# Side-chain swaps in a nanobody against a Cys-tRNA deacylase

The nanobody covers a surface of the Chloroflexota Cys-tRNA(Pro)/Cys-tRNA(Cys) deacylase that includes a strand near the N terminus, the loop that follows it and the end of a neighbouring helix. All structures and binding effects described here are computed, and none has been tested experimentally.

Target sequence: MTINNVTRFLDSKKVKYQAFELPAEKLGAIESARLLGVSPKQVFKTIVVLRNKPGKPILAVVPGGSEVDLKALASAVGEKKLQLSTQAEAEKLTGLLAGGISPLALLNKGFQVWLDQSARNFDEIHISGGQRGLNIRLPVDALITLTNARMAVISHPENNQ

Starting nanobody sequence: QLQLQESGPGLVKPSETLSLTCTVSGGSVSSRFFVWGWIRQPPGKGLEWIGHIYYDGRTDYNPSLENRVTISVDTSKNQFSLKLSSVTAADTAVYYCARGPRIRGPGGRMQVAYRGQGTLVTVSS

The predicted pose of the binder on its target:
Amino acid sequence: MTINNVTRFLDSKKVKYQAFELPAEKLGAIESARLLGVSPKQVFKTIVVLRNKPGKPILAVVPGGSEVDLKALASAVGEKKLQLSTQAEAEKLTGLLAGGISPLALLNKGFQVWLDQSARNFDEIHISGGQRGLNIRLPVDALITLTNARMAVISHPENNQ
Amino acid sequence: QLQLQESGPGLVKPSETLSLTCTVSGGSVSSRFFVWGWIRQPPGKGLEWIGHIYYDGRTDYNPSLENRVTISVDTSKNQFSLKLSSVTAADTAVYYCARGPRIRGPGGRMQVAYRGQGTLVTVSS
Repeated sequence: MTINNVTRFLDSKKVKYQAFELPAEKLGAIESARLLGVSPKQVFKTIVVLRNKPGKPILAVVPGGSEVDLKALASAVGEKKLQLSTQAEAEKLTGLLAGGISPLALLNKGFQVWLDQSARNFDEIHISGGQRGLNIRLPVDALITLTNARMAVISHPENNQ
Repeated sequence: QLQLQESGPGLVKPSETLSLTCTVSGGSVSSRFFVWGWIRQPPGKGLEWIGHIYYDGRTDYNPSLENRVTISVDTSKNQFSLKLSSVTAADTAVYYCARGPRIRGPGGRMQVAYRGQGTLVTVSS
């Protein structure tokens, strides 16, 4: 049974969610989707995006099989240019390991959360539970409310593979 | 490649026990990351979760069936099984064995990631 600050928080807010235990390693959204038995489009990854000026990073929450559209995100945020963080930068800024980064684990860090519009294609989506090996399925509306997420089209499909 | 194959009698008399076995290849029933379960589809109806078993022998059953269901695992044969007692015509269905991710806590229906081809079991009076 996996309990952490995220599951304790969701319980305290009486959010209807399910927690899934996966291998505690760096899994991508595609591999997580395979193990969970759901479409990669329903499994969202959290990408730490850097501003070109002083300010807190942005958390871009986008589906598996997609990449952050930095131009679209920059336009939505009101910035001229944004940059993807490296894995090392994301881990340092969040205090979380890659594969375990979650907006629900970062509520007190002041990061602005942007959720890709495709999440509205589902009543519930999967995201990391804030540590490797923990995956959470929860209502999209609950995620938006809890993280104060803003929504826009901020992703595009990965290379055709 | 994970493969799940149902086996057992296709015809069961009312009031008797329905018994099915799932043979697993390309994976292990002892894995702590998965649950192993049974679902069924009565004619013209949707899928119904019956129950599932964890690597350590814990089980979660559909409350509507729990009084009649036993799911067990045989690690030496890499198999798990279903017994459903006191069957009626309402238990006629296609039965599937399945694997899903391990879930937190008891009582939740499984999320099915893989299932077998299914086997029709008819309860005939």

Numbering runs sequentially along each chain rather than by an antibody scheme. The binder's CDR3 lies along the target strand Q18–E21, while CDR1 reaches target E21, loop residues L22 and P23, and helix residue L35. Each variant is built from and compared with the current lead, initially the starting design.

## 1. P101I

Binder P101, in CDR3, rests against target F20 and L36. P101I is predicted to be affinity-reducing. The isoleucine touches F20 and L22 but leaves L36. Binder I103 gains contact with target Q18, while binder R102 loses its backbone hydrogen bond to target E21, suggesting that proline helps align the loop with the strand.

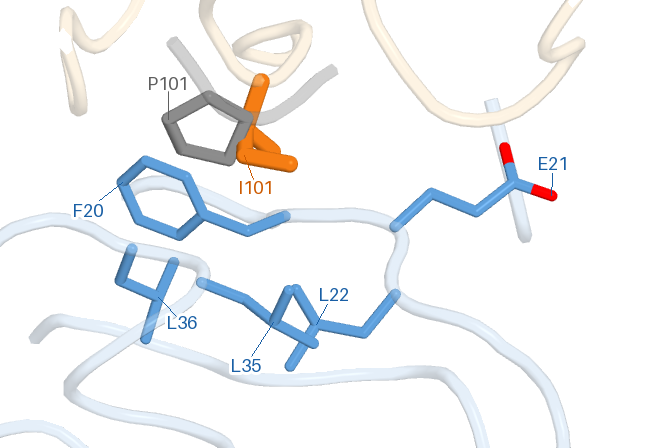
P101I, with the old side chain in gray, the new one in orange and target F20, E21, L22, L35 and L36 in blue. Here and below, any dashes link polar atoms that lie close in one sampled model; the discussion ignores those that don't recur across predictions.

## 2. F33N

Binder F33, in CDR1, lies against target L22 and P23. Under F33N, interaction with the target is expected to be disfavoured. No reliable complex emerges, but a small polar amide probably covers these nonpolar loop residues less well than a phenyl ring.

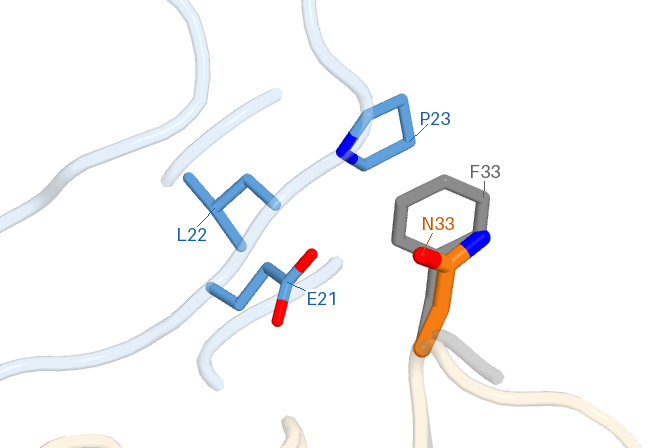
F33N beside target E21, L22 and P23.

## 3. Q111M

Binder Q111, in CDR3, touches target F20 and hydrogen-bonds to R137 and the L36 backbone. Predicted binding after Q111M is much weaker, and the binder cannot be placed with confidence. Methionine is similar in size but lacks the amide, so the likely cost is the loss of a group that both donates and accepts hydrogen bonds.

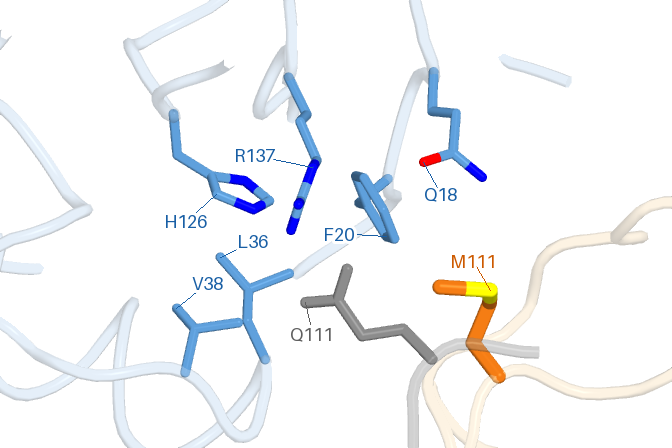
Q111M among target F20, L36, H126 and R137.

## 4. F34Y

Binder F34, in CDR1, meets L35 on the target helix. The computed annotation for F34Y is affinity-reducing. The new contacts are uncertain, though the added hydroxyl may crowd the site or lack a polar partner beside the leucine.

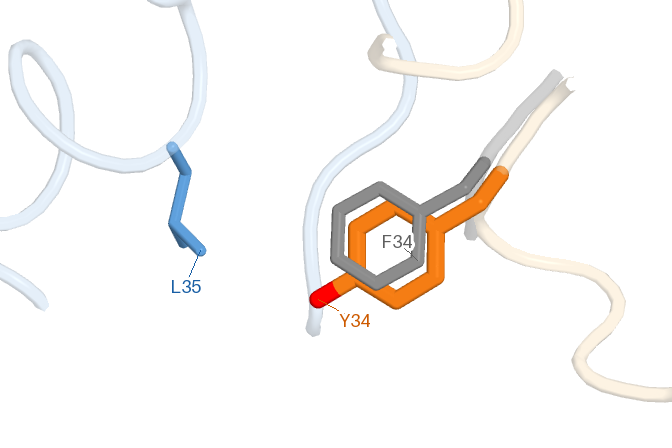
F34Y next to target L35.

## 5. R102E

Binder R102, in CDR3, engages target E21 through packing, a salt bridge and a backbone-to-backbone hydrogen bond. Under R102E, the modelled interaction is strongly disfavoured, with no dependable binding geometry. Reversing the charge probably turns attraction to E21 into repulsion.

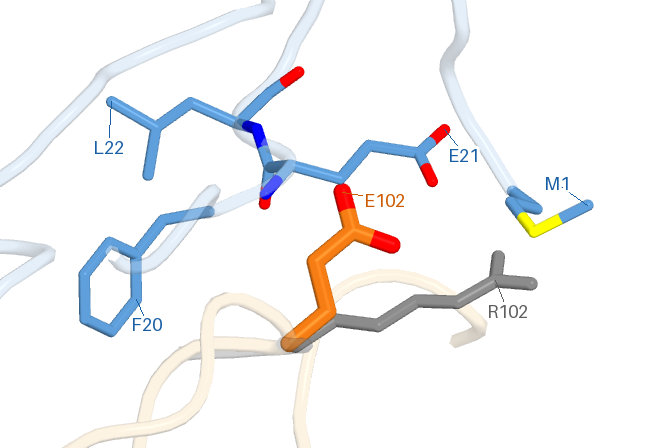
R102E laid onto the current lead's pose, with target M1, F20, E21 and L22.

## 6. R102K

Lysine now replaces the binder arginine that pairs with target E21. Predicted binding after R102K is about the same, and the current lead stands. Lysine preserves the salt bridge and backbone hydrogen bond but loses the packing against E21. Positive charge therefore seems to matter more here than arginine's particular shape.

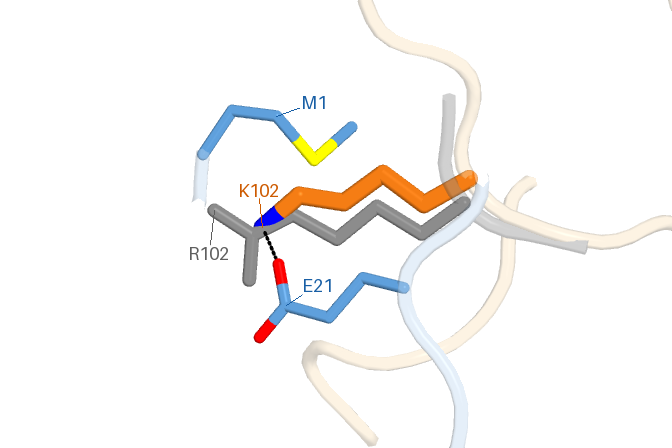
R102K with target M1 and E21.

## 7. P101I+R104F+Q111E

Binder P101 and Q111 both contact target F20 and L36, and Q111 also bonds to R137. Binder R104 touches target M1 and A19, forms a salt bridge with D11, and hydrogen-bonds to Y17 and the A19 backbone. The combination is predicted to be strongly affinity-reducing and yields no trustworthy complex. P101I is already unfavourable alone, and a glutamate side chain cannot donate glutamine's hydrogen bonds. The contribution of R104F cannot be separated.

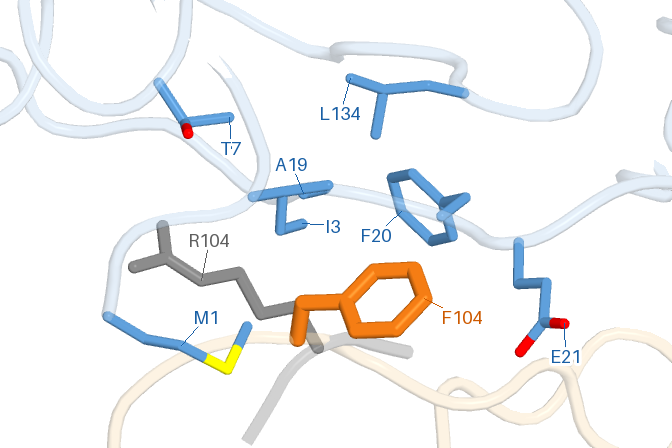
The R104F swap with target M1, I3, A19, F20 and L134.

## 8. R32N+P101W+R109Q

Binder R32, in CDR1, forms a salt bridge with target E21. In CDR3, P101 sits against target F20 and L36, and R109 has no persistent contact. Under this variant, interaction is expected to be heavily disfavoured. The bound arrangement is unresolved, but both the loss of charge at 32 and the added bulk at 101 could contribute.

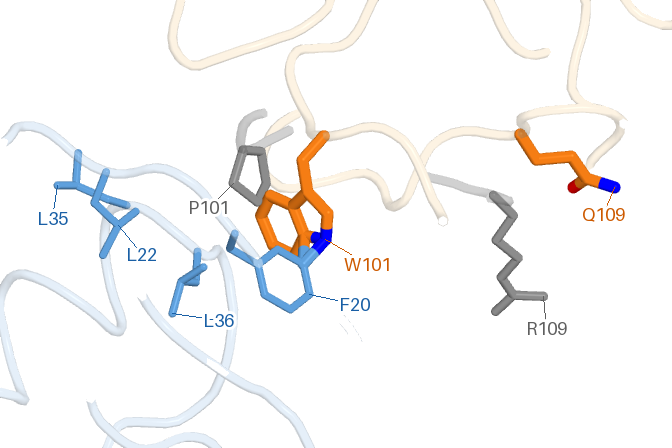
P101W and R109Q with target F20, L22, L35 and L36.

## 9. P101G+R102E+I103D

These consecutive binder residues follow the target strand, with P101 on F20 and L36, R102 on E21, and I103 on F20. Computed binding after the swaps is far weaker, with no credible placement. R102E alone could account for this, although glycine may also loosen the loop and aspartate is a poor partner for a phenyl ring.

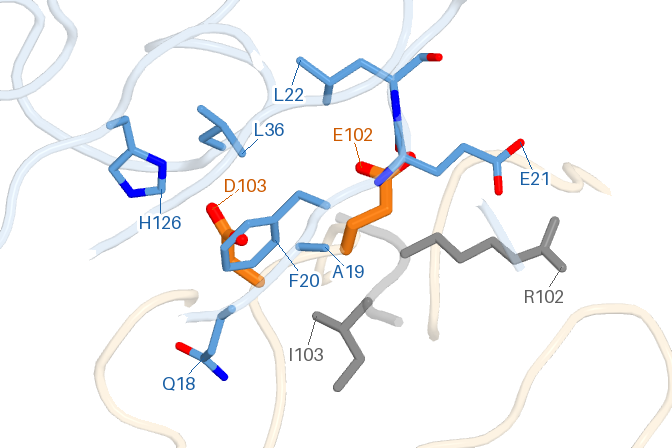
R102E and I103D laid onto the current lead's pose, with target Q18, F20, E21 and L36.

## 10. P101W

Binder P101, the neighbour of target F20 and L36, becomes tryptophan with no accompanying swap. The predicted effect is strongly affinity-reducing. No reliable pose is obtained, plausibly because the indole is too large for the space between strand and helix. This swap could be enough to explain variant 8.

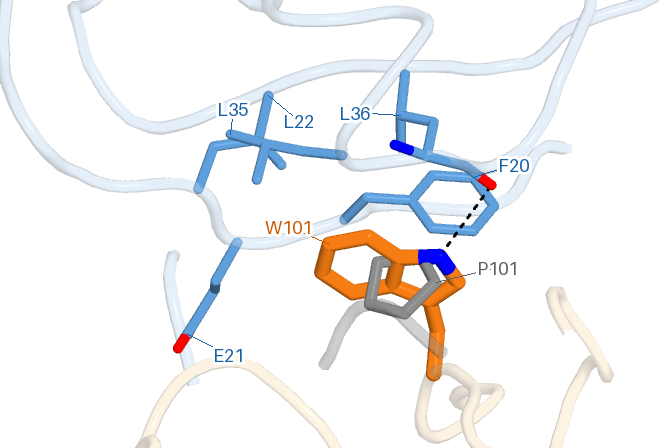
P101W among target F20, L22, L35 and L36.

## 11. F33V+R102M+Q111K

Binder F33 covers target L22 and P23, binder R102 pairs with E21, and binder Q111 bonds to L36 and R137. Under this variant, the modelled interaction is greatly disfavoured and its geometry uncertain. Valine offers less surface, methionine cannot form a salt bridge, and lysine may repel target R137, but their separate shares are unknown.

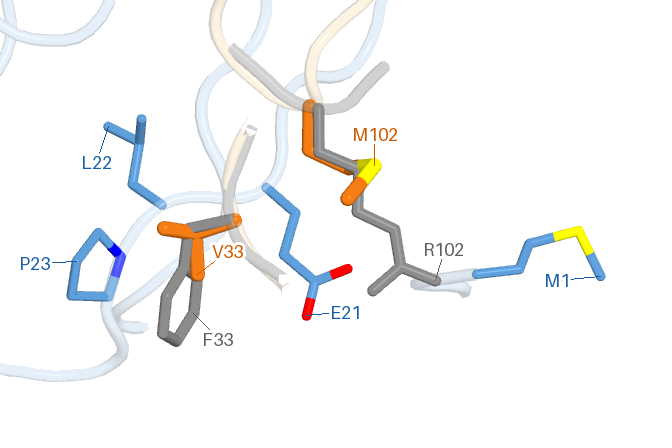
F33V and R102M laid onto the current lead's pose, with target M1, E21, L22 and P23.

## 12. R104Y

Binder R104, in CDR3, makes polar links to target D11 and Y17 while lying against M1 and A19. Predicted binding after R104Y is stronger, and this variant becomes the current lead. Tyrosine gives up D11 and Y17, retains the other contacts, including the A19 backbone bond, and adds packing against target I3, F20, E21 and L134. Covering this largely nonpolar patch appears to be worth more than the salt bridge.

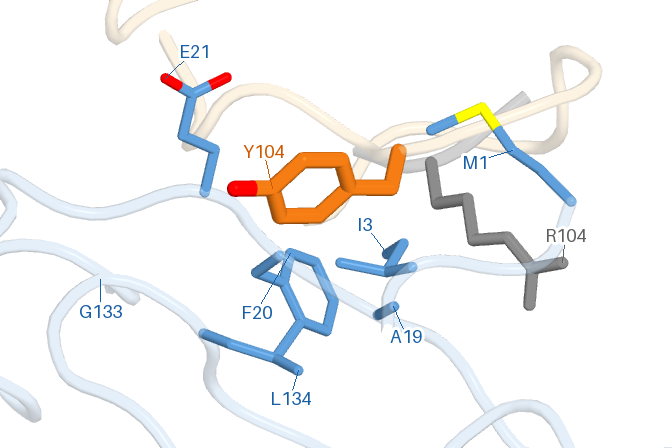
R104Y with target M1, I3, A19, F20, E21 and L134.

## 13. Y104V

Binder Y104 spans target M1, I3, A19–E21 and L134. Under Y104V, interaction is predicted to be strongly favoured, and valine is carried forward. It keeps the A19 backbone bond and the packing on I3 and A19–E21, but no longer reaches M1 or L134. The contacts alone do not explain the gain. A compact, β-branched residue may fit more easily and favour the extended backbone needed for strand pairing.

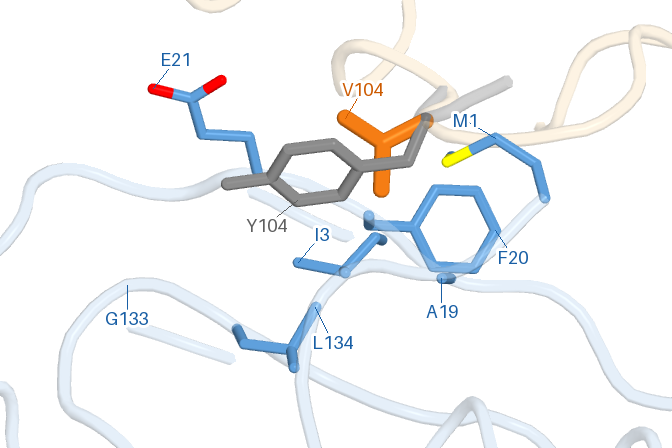
Y104V with target M1, I3, A19, F20, E21 and L134.

## 14. R109P

Binder R109, in CDR3, only grazes target Q18 in the current lead. Modelled binding after R109P is essentially the same, so the current lead is unchanged. Proline makes a similarly marginal contact, suggesting that this side chain contributes little directly.

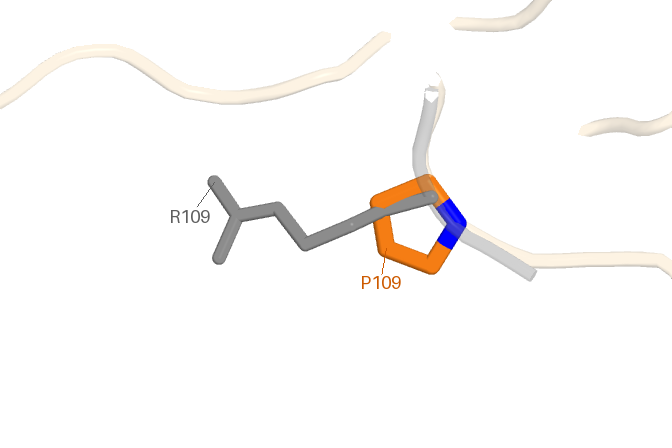
R109P, with no target residue near enough to be drawn.

## 15. P101I

With V104 now in place, binder P101 still rests on target F20 and L36. The computed annotation for P101I in this background is strongly affinity-reducing. Isoleucine contacts F20, E21 and L22, again leaving L36. Target E21 loses its salt bridge with binder R32 and its packing with R102, and binder Q111 loses a hydrogen bond to target H126. Binder R99 also comes close to the like-charged target R34. These scattered changes suggest that proline helps seat the wider interface.

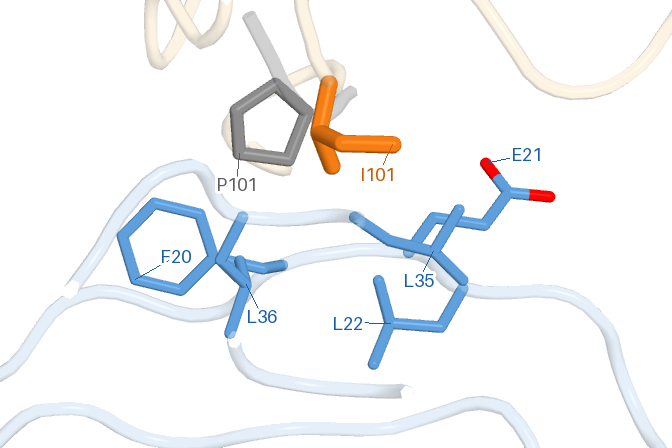
P101I with target F20, E21, L22, L35 and L36.

## 16. I103Y

Binder I103, in CDR3, leans on target F20. Under I103Y, interaction is expected to be disfavoured. Tyrosine retains F20 and both packs against and hydrogen-bonds to target Q18, so the contacts do not account for the decline. One possibility is that β-branched isoleucine better supports the local backbone shape.

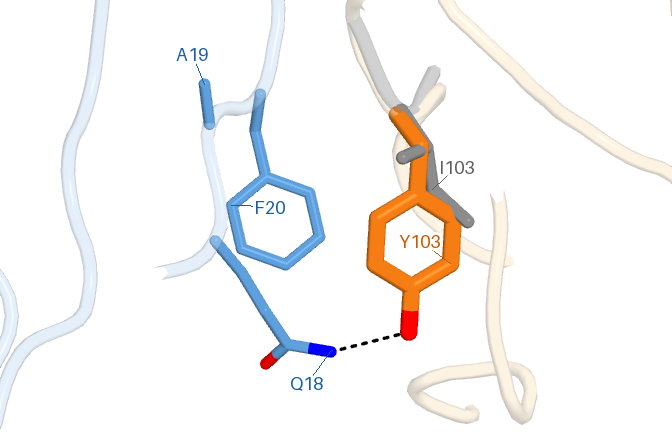
I103Y beside target Q18, A19 and F20.

## 17. S31N+V35I+R109P

Binder S31 and V35, in CDR1, have no lasting target contact, and binder R109 brushes target Q18. Predicted binding after the combined swaps is stronger, and all are carried forward. N31 and I35 also lack steady contacts, and P109 stays marginal, so the benefit may be indirect, perhaps through loop shape. R109P is about neutral alone, which points to the CDR1 swaps or a joint effect without isolating either.

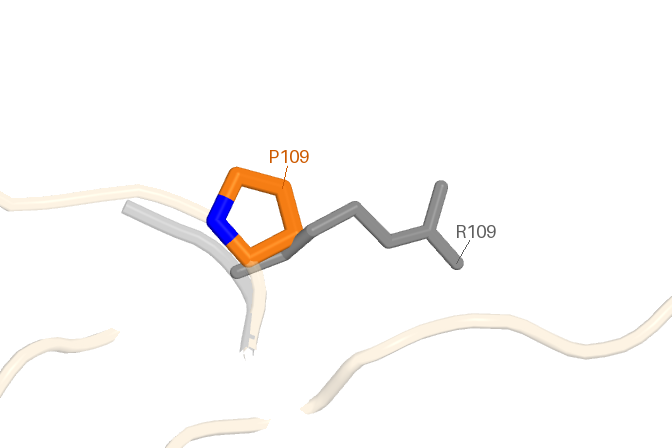
The R109P swap, with no target residue close enough to be shown.

## The resulting design and the target's preferences

The best design overall is S31N+V35I+R104V+R109P. Its interface is modelled with confidence, and its predicted binding is far stronger than that of the starting design.

Final nanobody sequence: QLQLQESGPGLVKPSETLSLTCTVSGGSVSNRFFIWGWIRQPPGKGLEWIGHIYYDGRTDYNPSLENRVTISVDTSKNQFSLKLSSVTAADTAVYYCARGPRIVGPGGPMQVAYRGQGTLVTVSS

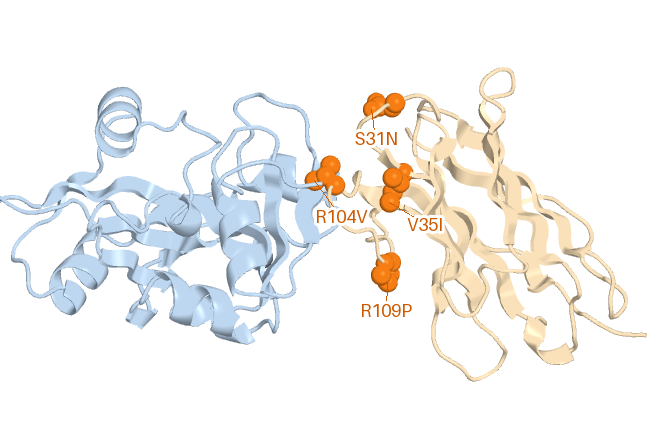
The final complex, with the target in pale blue, the binder in pale orange and side chains that differ from the start as orange spheres.

The predictions favour a CDR3 that pairs its backbone with target A19 and E21 while packing around F20. Among the residues tried, they prefer proline at binder position 101, a positive charge at 102, isoleucine at 103 and compact, nonpolar valine at 104. Glutamine suits position 111, where it hydrogen-bonds to target L36, H126 and R137. In CDR1, phenylalanines at 33 and 34 cover target L22, P23 and L35, while R32 supplies another positive partner for target E21.

The predictions argue against bulkier residues at binder position 101, negative charge at 102, loss of the amide at 111, a small polar residue at 33, and tyrosine at 34 or 103. Extra contacts are not a dependable guide on this surface, where a compact fit along the strand appears to matter more.